Biochemist: The target is the Co-chaperone DjlA N-terminal domain-containing protein from a Fulvivirga species.

Target sequence: MAFKVVMMDEHKILARLFYLLIQADGKVDHRELAMGNTMLIHEKLDQSKFEAFMARMEDCPKHQLIKECINELKMLDTTKQIQYMAWMCLIANADGFMDAREWALIFQIYHKGLNLDKKAIMKRQLEIKTALGKTKANDQL

Starting minibinder: QKKKKKRKKLKKRLKKLKKKAKKKKGGSKELEAELDELEEEILEAIADEENPEDYEEMLDMLEEAMRAKRRLKRKQ

The two are predicted to dock like this:
């Protein structure tokens, strides 16, 4: 296992996940947008590429987007899958608590689609949140 | 038919657990675990549901379970 080549563009995968998440409750919260931007910075991804993929999501049936998203995620290693699902949890919780529609979407992807361990996702979510808290505290100083 | 019977069972269990959660003065890890189990069962049913009205009903049930669990956590 000397090299693992990612066949899919991570910007496309994350844009699909984010689009599905914000469409789940029918309205976009500024805190969810801010957390999405934080994700792009932390993952060292290009905002312009992300936005370009987001613009192409219109007119796609939700069922088809979910199915395609799951298939693309399966091409990543399990660590990346867990990382991206942890980000979706952080974005969904950006306003203090997750909406049932958002959780149902996340469950459909991580559990039914990817068969990931919920505990691994929750652990990763806390690790990211702690890292973000340390960065924010440093900025204040 | 099978799905309808399962939804009715889940709804009855949700009503029972909501009542217990409202009555609890302190927190309860046992009740939280029961609500966790109920949430997962509702989520499994949502994932298999294709009828839009039944899907929305189960989302409402999920939201109720999530709120009951949050109430218990605040009491701890």

Structural biologist: All the structures and binding effects here come from computation rather than measurement.

Biochemist: What do L43F and E63R do to the starting binder?

Structural biologist: Predicted affinity decreases sharply. The binder's Leu43 rests against the target's Trp103, Ala104 and Phe107, and its Glu63 hydrogen-bonds to the backbone of target Ala100. The variant has no reliable placement, so neither substitution can be singled out.

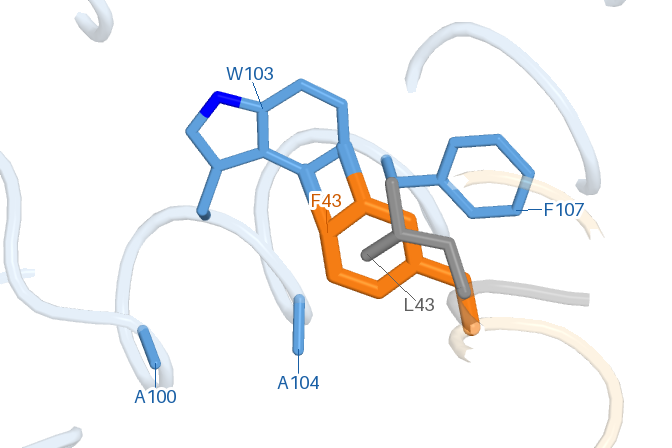
L43F is shown with target Ala100, Trp103, Ala104 and Phe107, with the old side chain gray, the new one orange and target residues blue. In every panel, a dashed line is a polar contact in that particular model; the description keeps to bonds found in a majority of the models.

Biochemist: What about E44Y, in the binder's second helix?

Structural biologist: It is predicted to be harmful. Tyrosine keeps the glutamate's contact with target Phe107 and hydrogen bond to His111, but cannot form its salt bridge to Lys112. Binder Asp48 picks up that lysine, apparently without making up the loss.

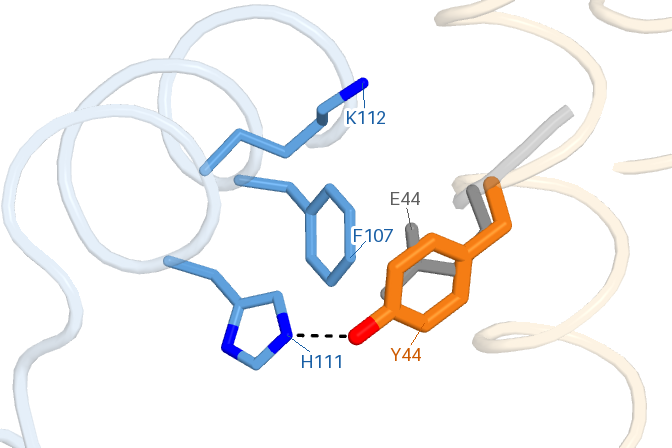
E44Y is shown with target Phe107, His111 and Lys112.

Biochemist: And L62F, in the third helix?

Structural biologist: That variant is a much poorer predicted binder. Phenylalanine touches target Ala100 and Trp103, as leucine does, but binder Glu63 loses its hydrogen bond. The larger ring may disturb how the helix sits.

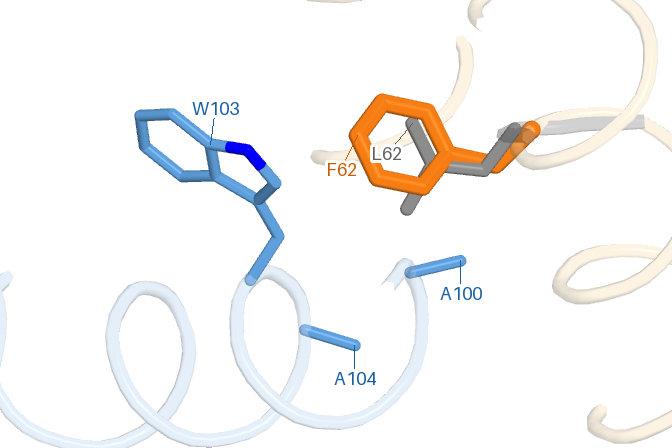
L62F is shown with target Ala100, Trp103 and Ala104.

Biochemist: How does L62I compare with the running best?

Structural biologist: It is far inferior by the score. Isoleucine retains target Ala100 but loses Trp103, and the binder's Glu63 hydrogen bond goes too. Isoleucine is leucine's size but branches nearer the backbone, so shape seems to matter here.

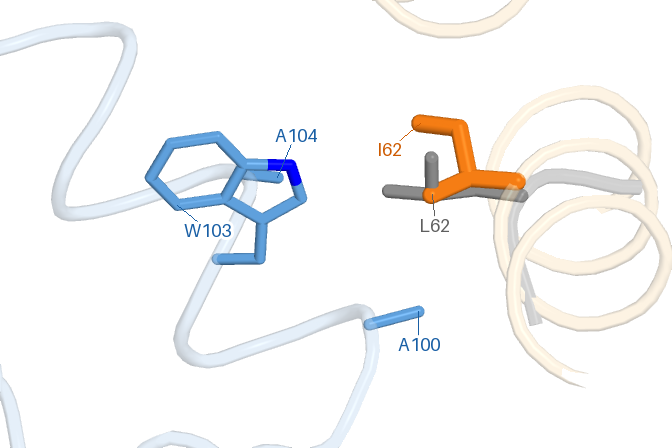
L62I is shown with target Ala100, Trp103 and Ala104.

Biochemist: Suppose L62F comes with Y55E?

Structural biologist: Predicted affinity decreases, though less than with L62F alone. Phe62 still meets target Ala100 and Trp103, while binder Leu43 loses Trp103 and Glu63 loses its hydrogen bond. Where Tyr55 only grazes the target's Lys62, Glu55 forms a salt bridge, and Asp48 pairs with target Lys112. Those charge pairs may soften the damage.

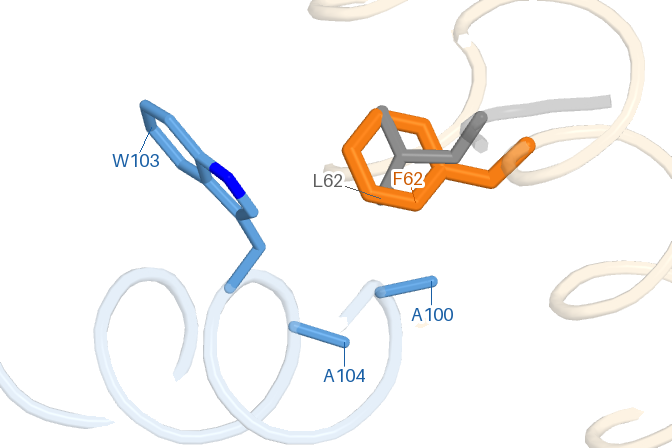
L62F is shown in the double variant with target Ala100, Trp103 and Ala104.

Biochemist: What happens with A47N and R70K?

Structural biologist: The pair is predicted to be harmful. Asn47 keeps alanine's contact with target Lys112. Lys70 keeps arginine's contact with target Phe97 and adds a hydrogen bond to the Gly96 backbone, while binder Glu63 loses its own. That exchange does not clearly explain the decline.

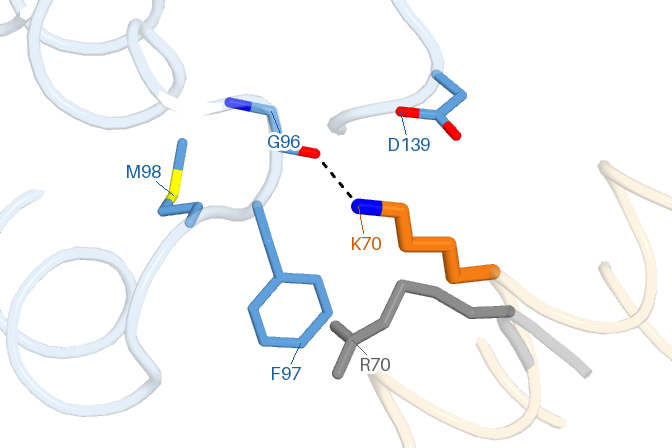
R70K is shown with target Gly96, Phe97, Met98 and Asp139.

Biochemist: And A47I by itself?

Structural biologist: Predicted affinity stays about level. Isoleucine reaches target Phe107 as well as Lys112, so there seems to be room for it, but the extra contact brings no evident gain.

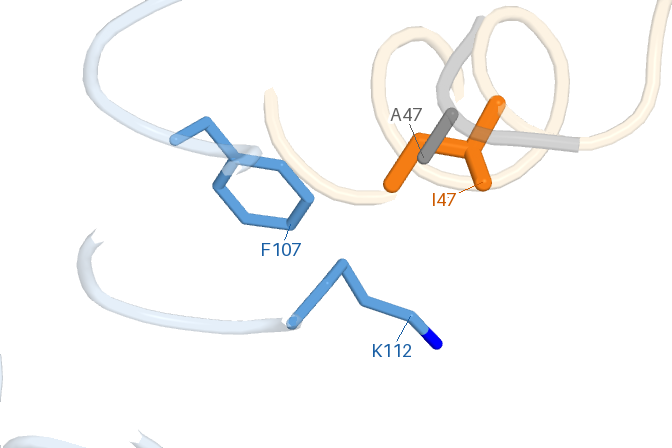
A47I is shown with target Phe107 and Lys112.

Biochemist: How does Y55Q fare?

Structural biologist: It is predicted to be harmless. Tyrosine's glancing contact with target Lys62 disappears and binder Asp48 pairs with target Lys112. The ring probably contributes little, and the starting design remains the running best.

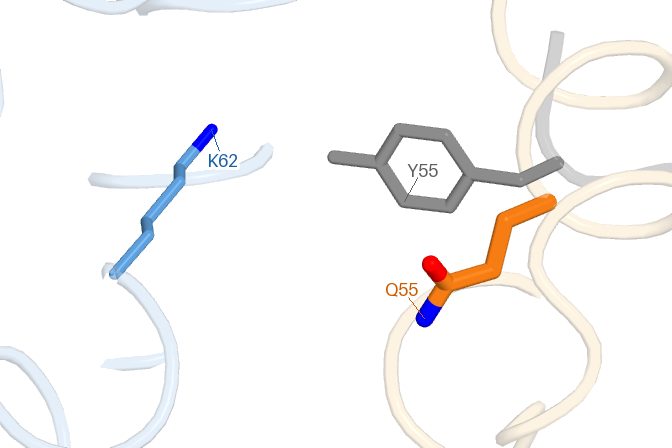
Y55Q is shown with target Lys62.

Biochemist: What comes of E40Q with L43M?

Structural biologist: Together they make a much poorer predicted binder. Met43 keeps target Trp103 and Phe107 but loses Ala104. Gln40 still brushes Phe107, but lacks glutamate's charge and its faint contact with target Lys118. Either change could be responsible.

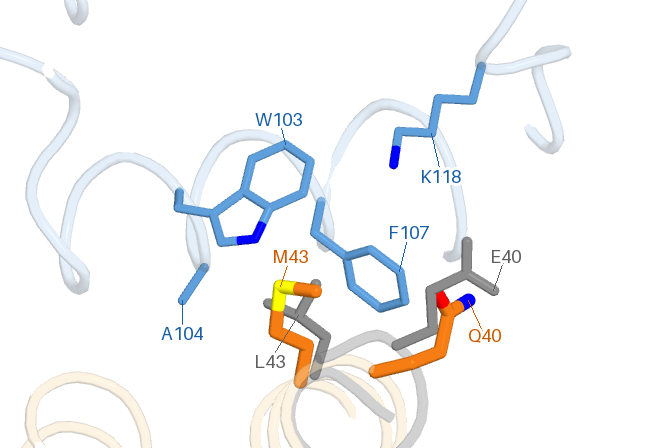
L43M and E40Q are shown with target Trp103, Ala104, Phe107 and Lys118.

Biochemist: And M66D with R70K?

Structural biologist: Predicted affinity decreases steeply, and the binder docks differently. Met66 lies against target Ala100 and Trp103, whereas Asp66 ends up by Phe107, His111 and Lys112, hydrogen-bonding to the histidine. Position 70 loses target Phe97. A charge may be ill suited to methionine's nonpolar site, though both positions change.

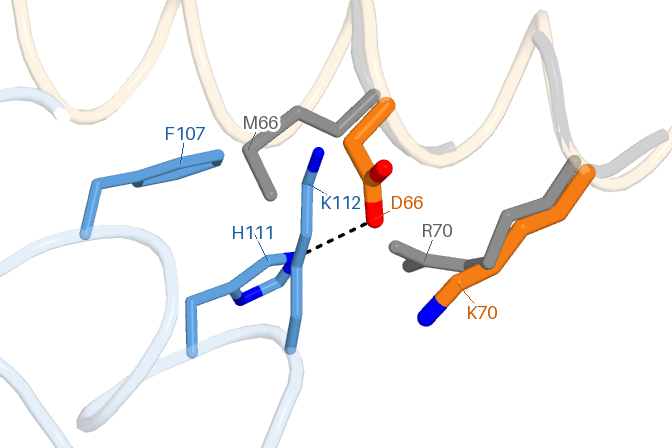
M66D and R70K are shown with target Phe107, His111 and Lys112, with the old binder laid onto the new pose.

Biochemist: What does the step with D48N and M66R give?

Structural biologist: A variant far inferior by the score, with no dependable pose. It removes an acid near target Lys112 and again swaps the methionine on Ala100 and Trp103 for a charged residue. I suspect the latter, but this step cannot separate them.

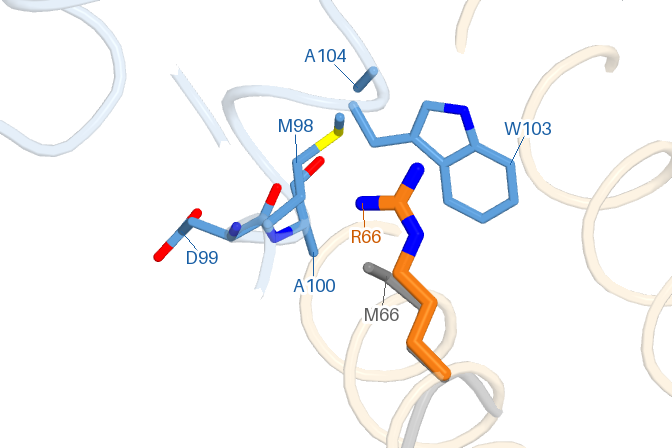
M66R is shown with target Met98, Asp99, Ala100, Trp103 and Ala104, with the variant laid onto the earlier design's pose.

Biochemist: What about E39M, in the second helix?

Structural biologist: It gives a better predicted binder and becomes the running best. Both side chains lie against target Trp103, but nonpolar methionine plausibly suits the indole ring better than an acid does. Elsewhere, binder Asp48 and Lys73 gain salt bridges to target Lys112 and Asp139, respectively, while the Glu63 hydrogen bond is lost.

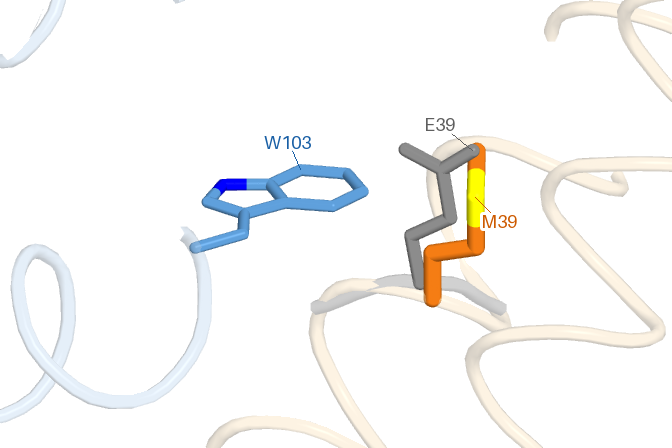
E39M is shown with target Trp103.

Biochemist: With Met39 in place, what do L43G and E50D do?

Structural biologist: Predicted affinity increases, and both carry forward into the running best. Glycine gives up leucine's packing, only skimming target Trp103 and Phe107. However, binder Ala47 now reaches target Gln108, and Leu62 reaches Ala104. Removing bulk may let the helices settle closer, despite glycine's usual cost to helix stability. Position 50, in a loop, has no lasting target contact before or after, but its share cannot be excluded.

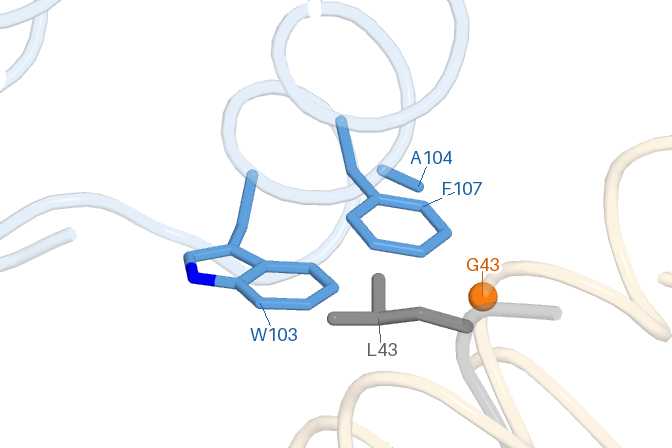
L43G is shown with target Trp103, Ala104 and Phe107.

Biochemist: How do E56R and K73N affect that design?

Structural biologist: They are predicted to be harmless, so the running best stands. Arg56 loses glutamate's salt bridge to target Arg101, and neither residue at 73 holds a contact in this design. Binder Glu40 also loses a salt bridge to target Lys118, and Met66 loses Asp99. These contacts seem individually dispensable, perhaps because water competes for exposed charges.

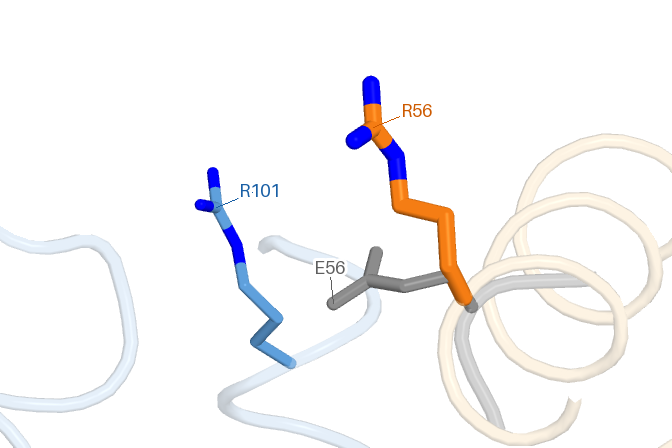
E56R is shown with target Arg101.

Biochemist: And M39N with L59Y?

Structural biologist: They are predicted to be very harmful, and no trustworthy complex emerges. A short polar side chain replaces the methionine on target Trp103, while a bulky ring replaces the leucine on target Arg101. Either could spoil the fit.

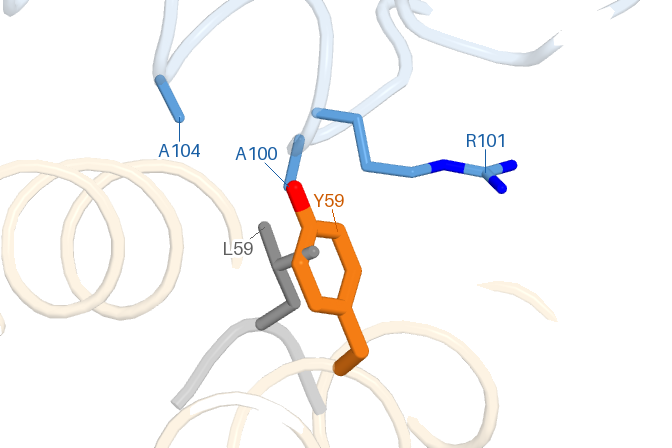
L59Y is shown in the double variant with target Ala100, Arg101 and Ala104.

Biochemist: What follows from D36A with L59F?

Structural biologist: The variant is inferior by the score. Ala36 cannot make aspartate's salt bridge to target Lys118. Phe59 still lies against target Arg101, but binder Ile46 loses Ala104. The missing charge and the added bulk are both candidate causes.

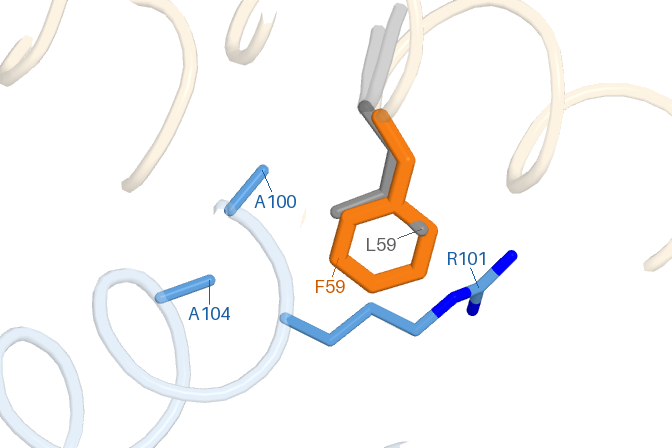
L59F is shown with target Ala100, Arg101 and Ala104.

Biochemist: How about I46L with E63W?

Structural biologist: Predicted affinity decreases greatly. Leu46 hardly reaches target Ala104, where isoleucine sits firmly. Trp63 trades the backbone hydrogen bond for packing against target Phe97, Asp99 and Ala100, and binder Met66 loses Asp99. The new ring contacts may come at the expense of the surrounding fit, though neither substitution is isolated.

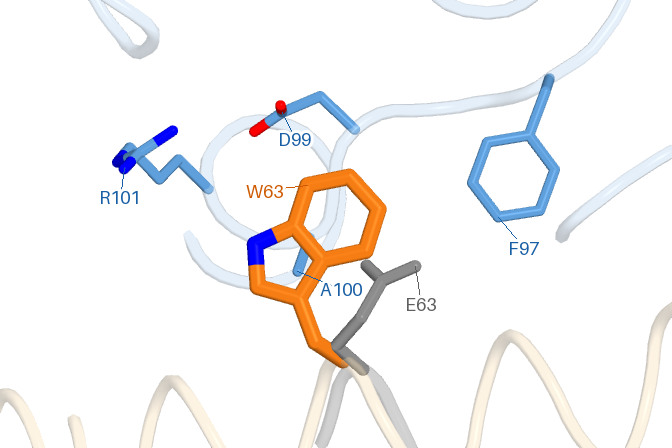
E63W is shown with target Phe97, Asp99, Ala100 and Arg101.

Biochemist: And L59Y alone?

Structural biologist: It makes a poorer predicted binder. Tyrosine keeps target Arg101, but binder Ile46 loses Ala104, just as with Phe59. That suggests a ring here props the neighbouring helix away. The decline is smaller than with M39N included, which supports the value of Met39.

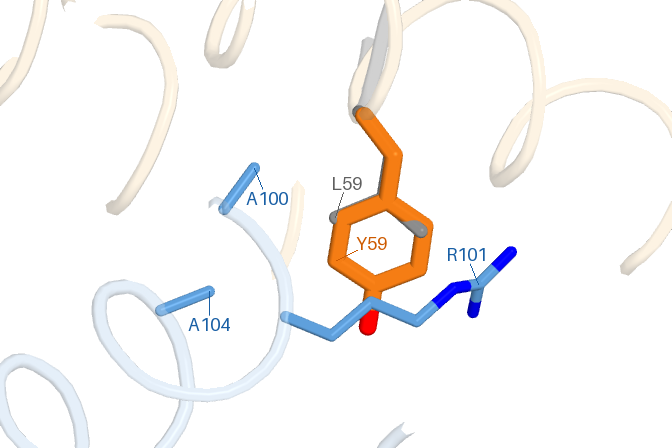
L59Y is shown with target Ala100, Arg101 and Ala104.

Biochemist: What do E56K and E63Y do?

Structural biologist: Predicted affinity is essentially unchanged. Lys56 gives up the salt bridge to target Arg101, Tyr63 only brushes Ala100 instead of hydrogen-bonding to it, and binder Met66 loses target Asp99. Neither glutamate appears essential, and the running best stays.

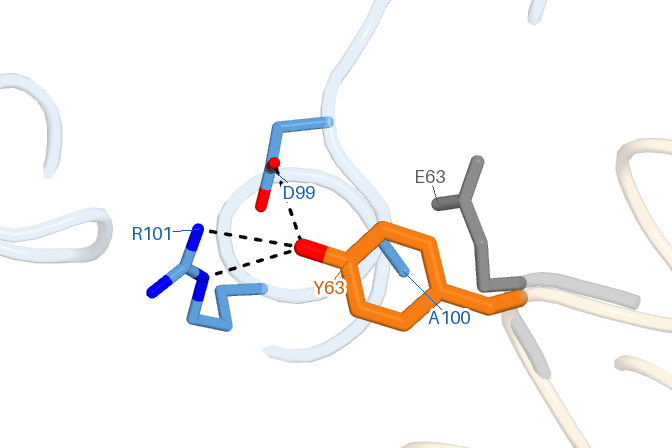
E63Y is shown with target Asp99, Ala100 and Arg101.

Biochemist: Which design is best overall?

Structural biologist: The one carrying E39M, L43G and E50D. It is a far better predicted binder than the start, with a confidently modelled interface.

Final sequence: QKKKKKRKKLKKRLKKLKKKAKKKKGGSKELEAELDELMEEIGEAIADEDNPEDYEEMLDMLEEAMRAKRRLKRKQ

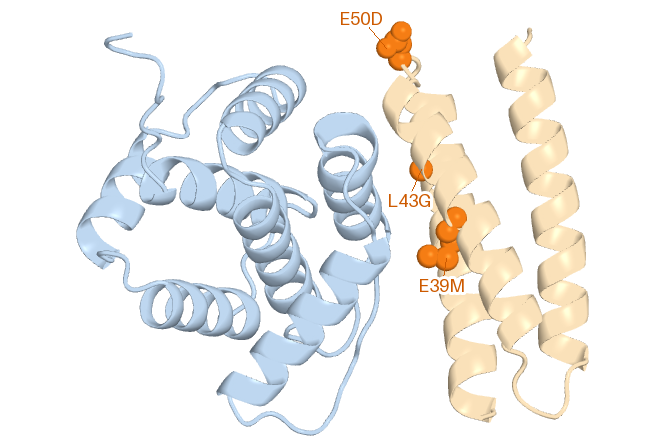
The final complex shows the target in pale blue and the binder in pale orange, with side chains that differ from the start as orange spheres.

Biochemist: So what does this target want from a binder?

Structural biologist: The predictions favor a close, nonpolar fit around the target's Ala100, Trp103 and Ala104. On the binder, that means methionine at 39 and leucine at 62, and probably methionine at 66 and isoleucine at 46. Leucine at 59 suits target Arg101. Glycine at 43 appears favorable, though the evidence comes paired with E50D.

Beside that patch, they favor binder Glu44, which engages target Phe107, His111 and Lys112. Binder Asp48 also pairs with Lys112, Asp36 and Glu40 pair with Lys118, and Arg70 rests on Phe97, but their individual worth is less certain. Binder positions 55, 56, 63 and 73 tolerate some changes, and 47 accepts isoleucine.

The predictions argue against aromatic rings at 44, 59 and 62, and against isoleucine at 62. More tentatively, they discourage a charge at 66, asparagine at 39, and phenylalanine or methionine at 43. Added contacts alone do not reliably raise predicted affinity, and side chains that leave their neighbours well seated seem to do better.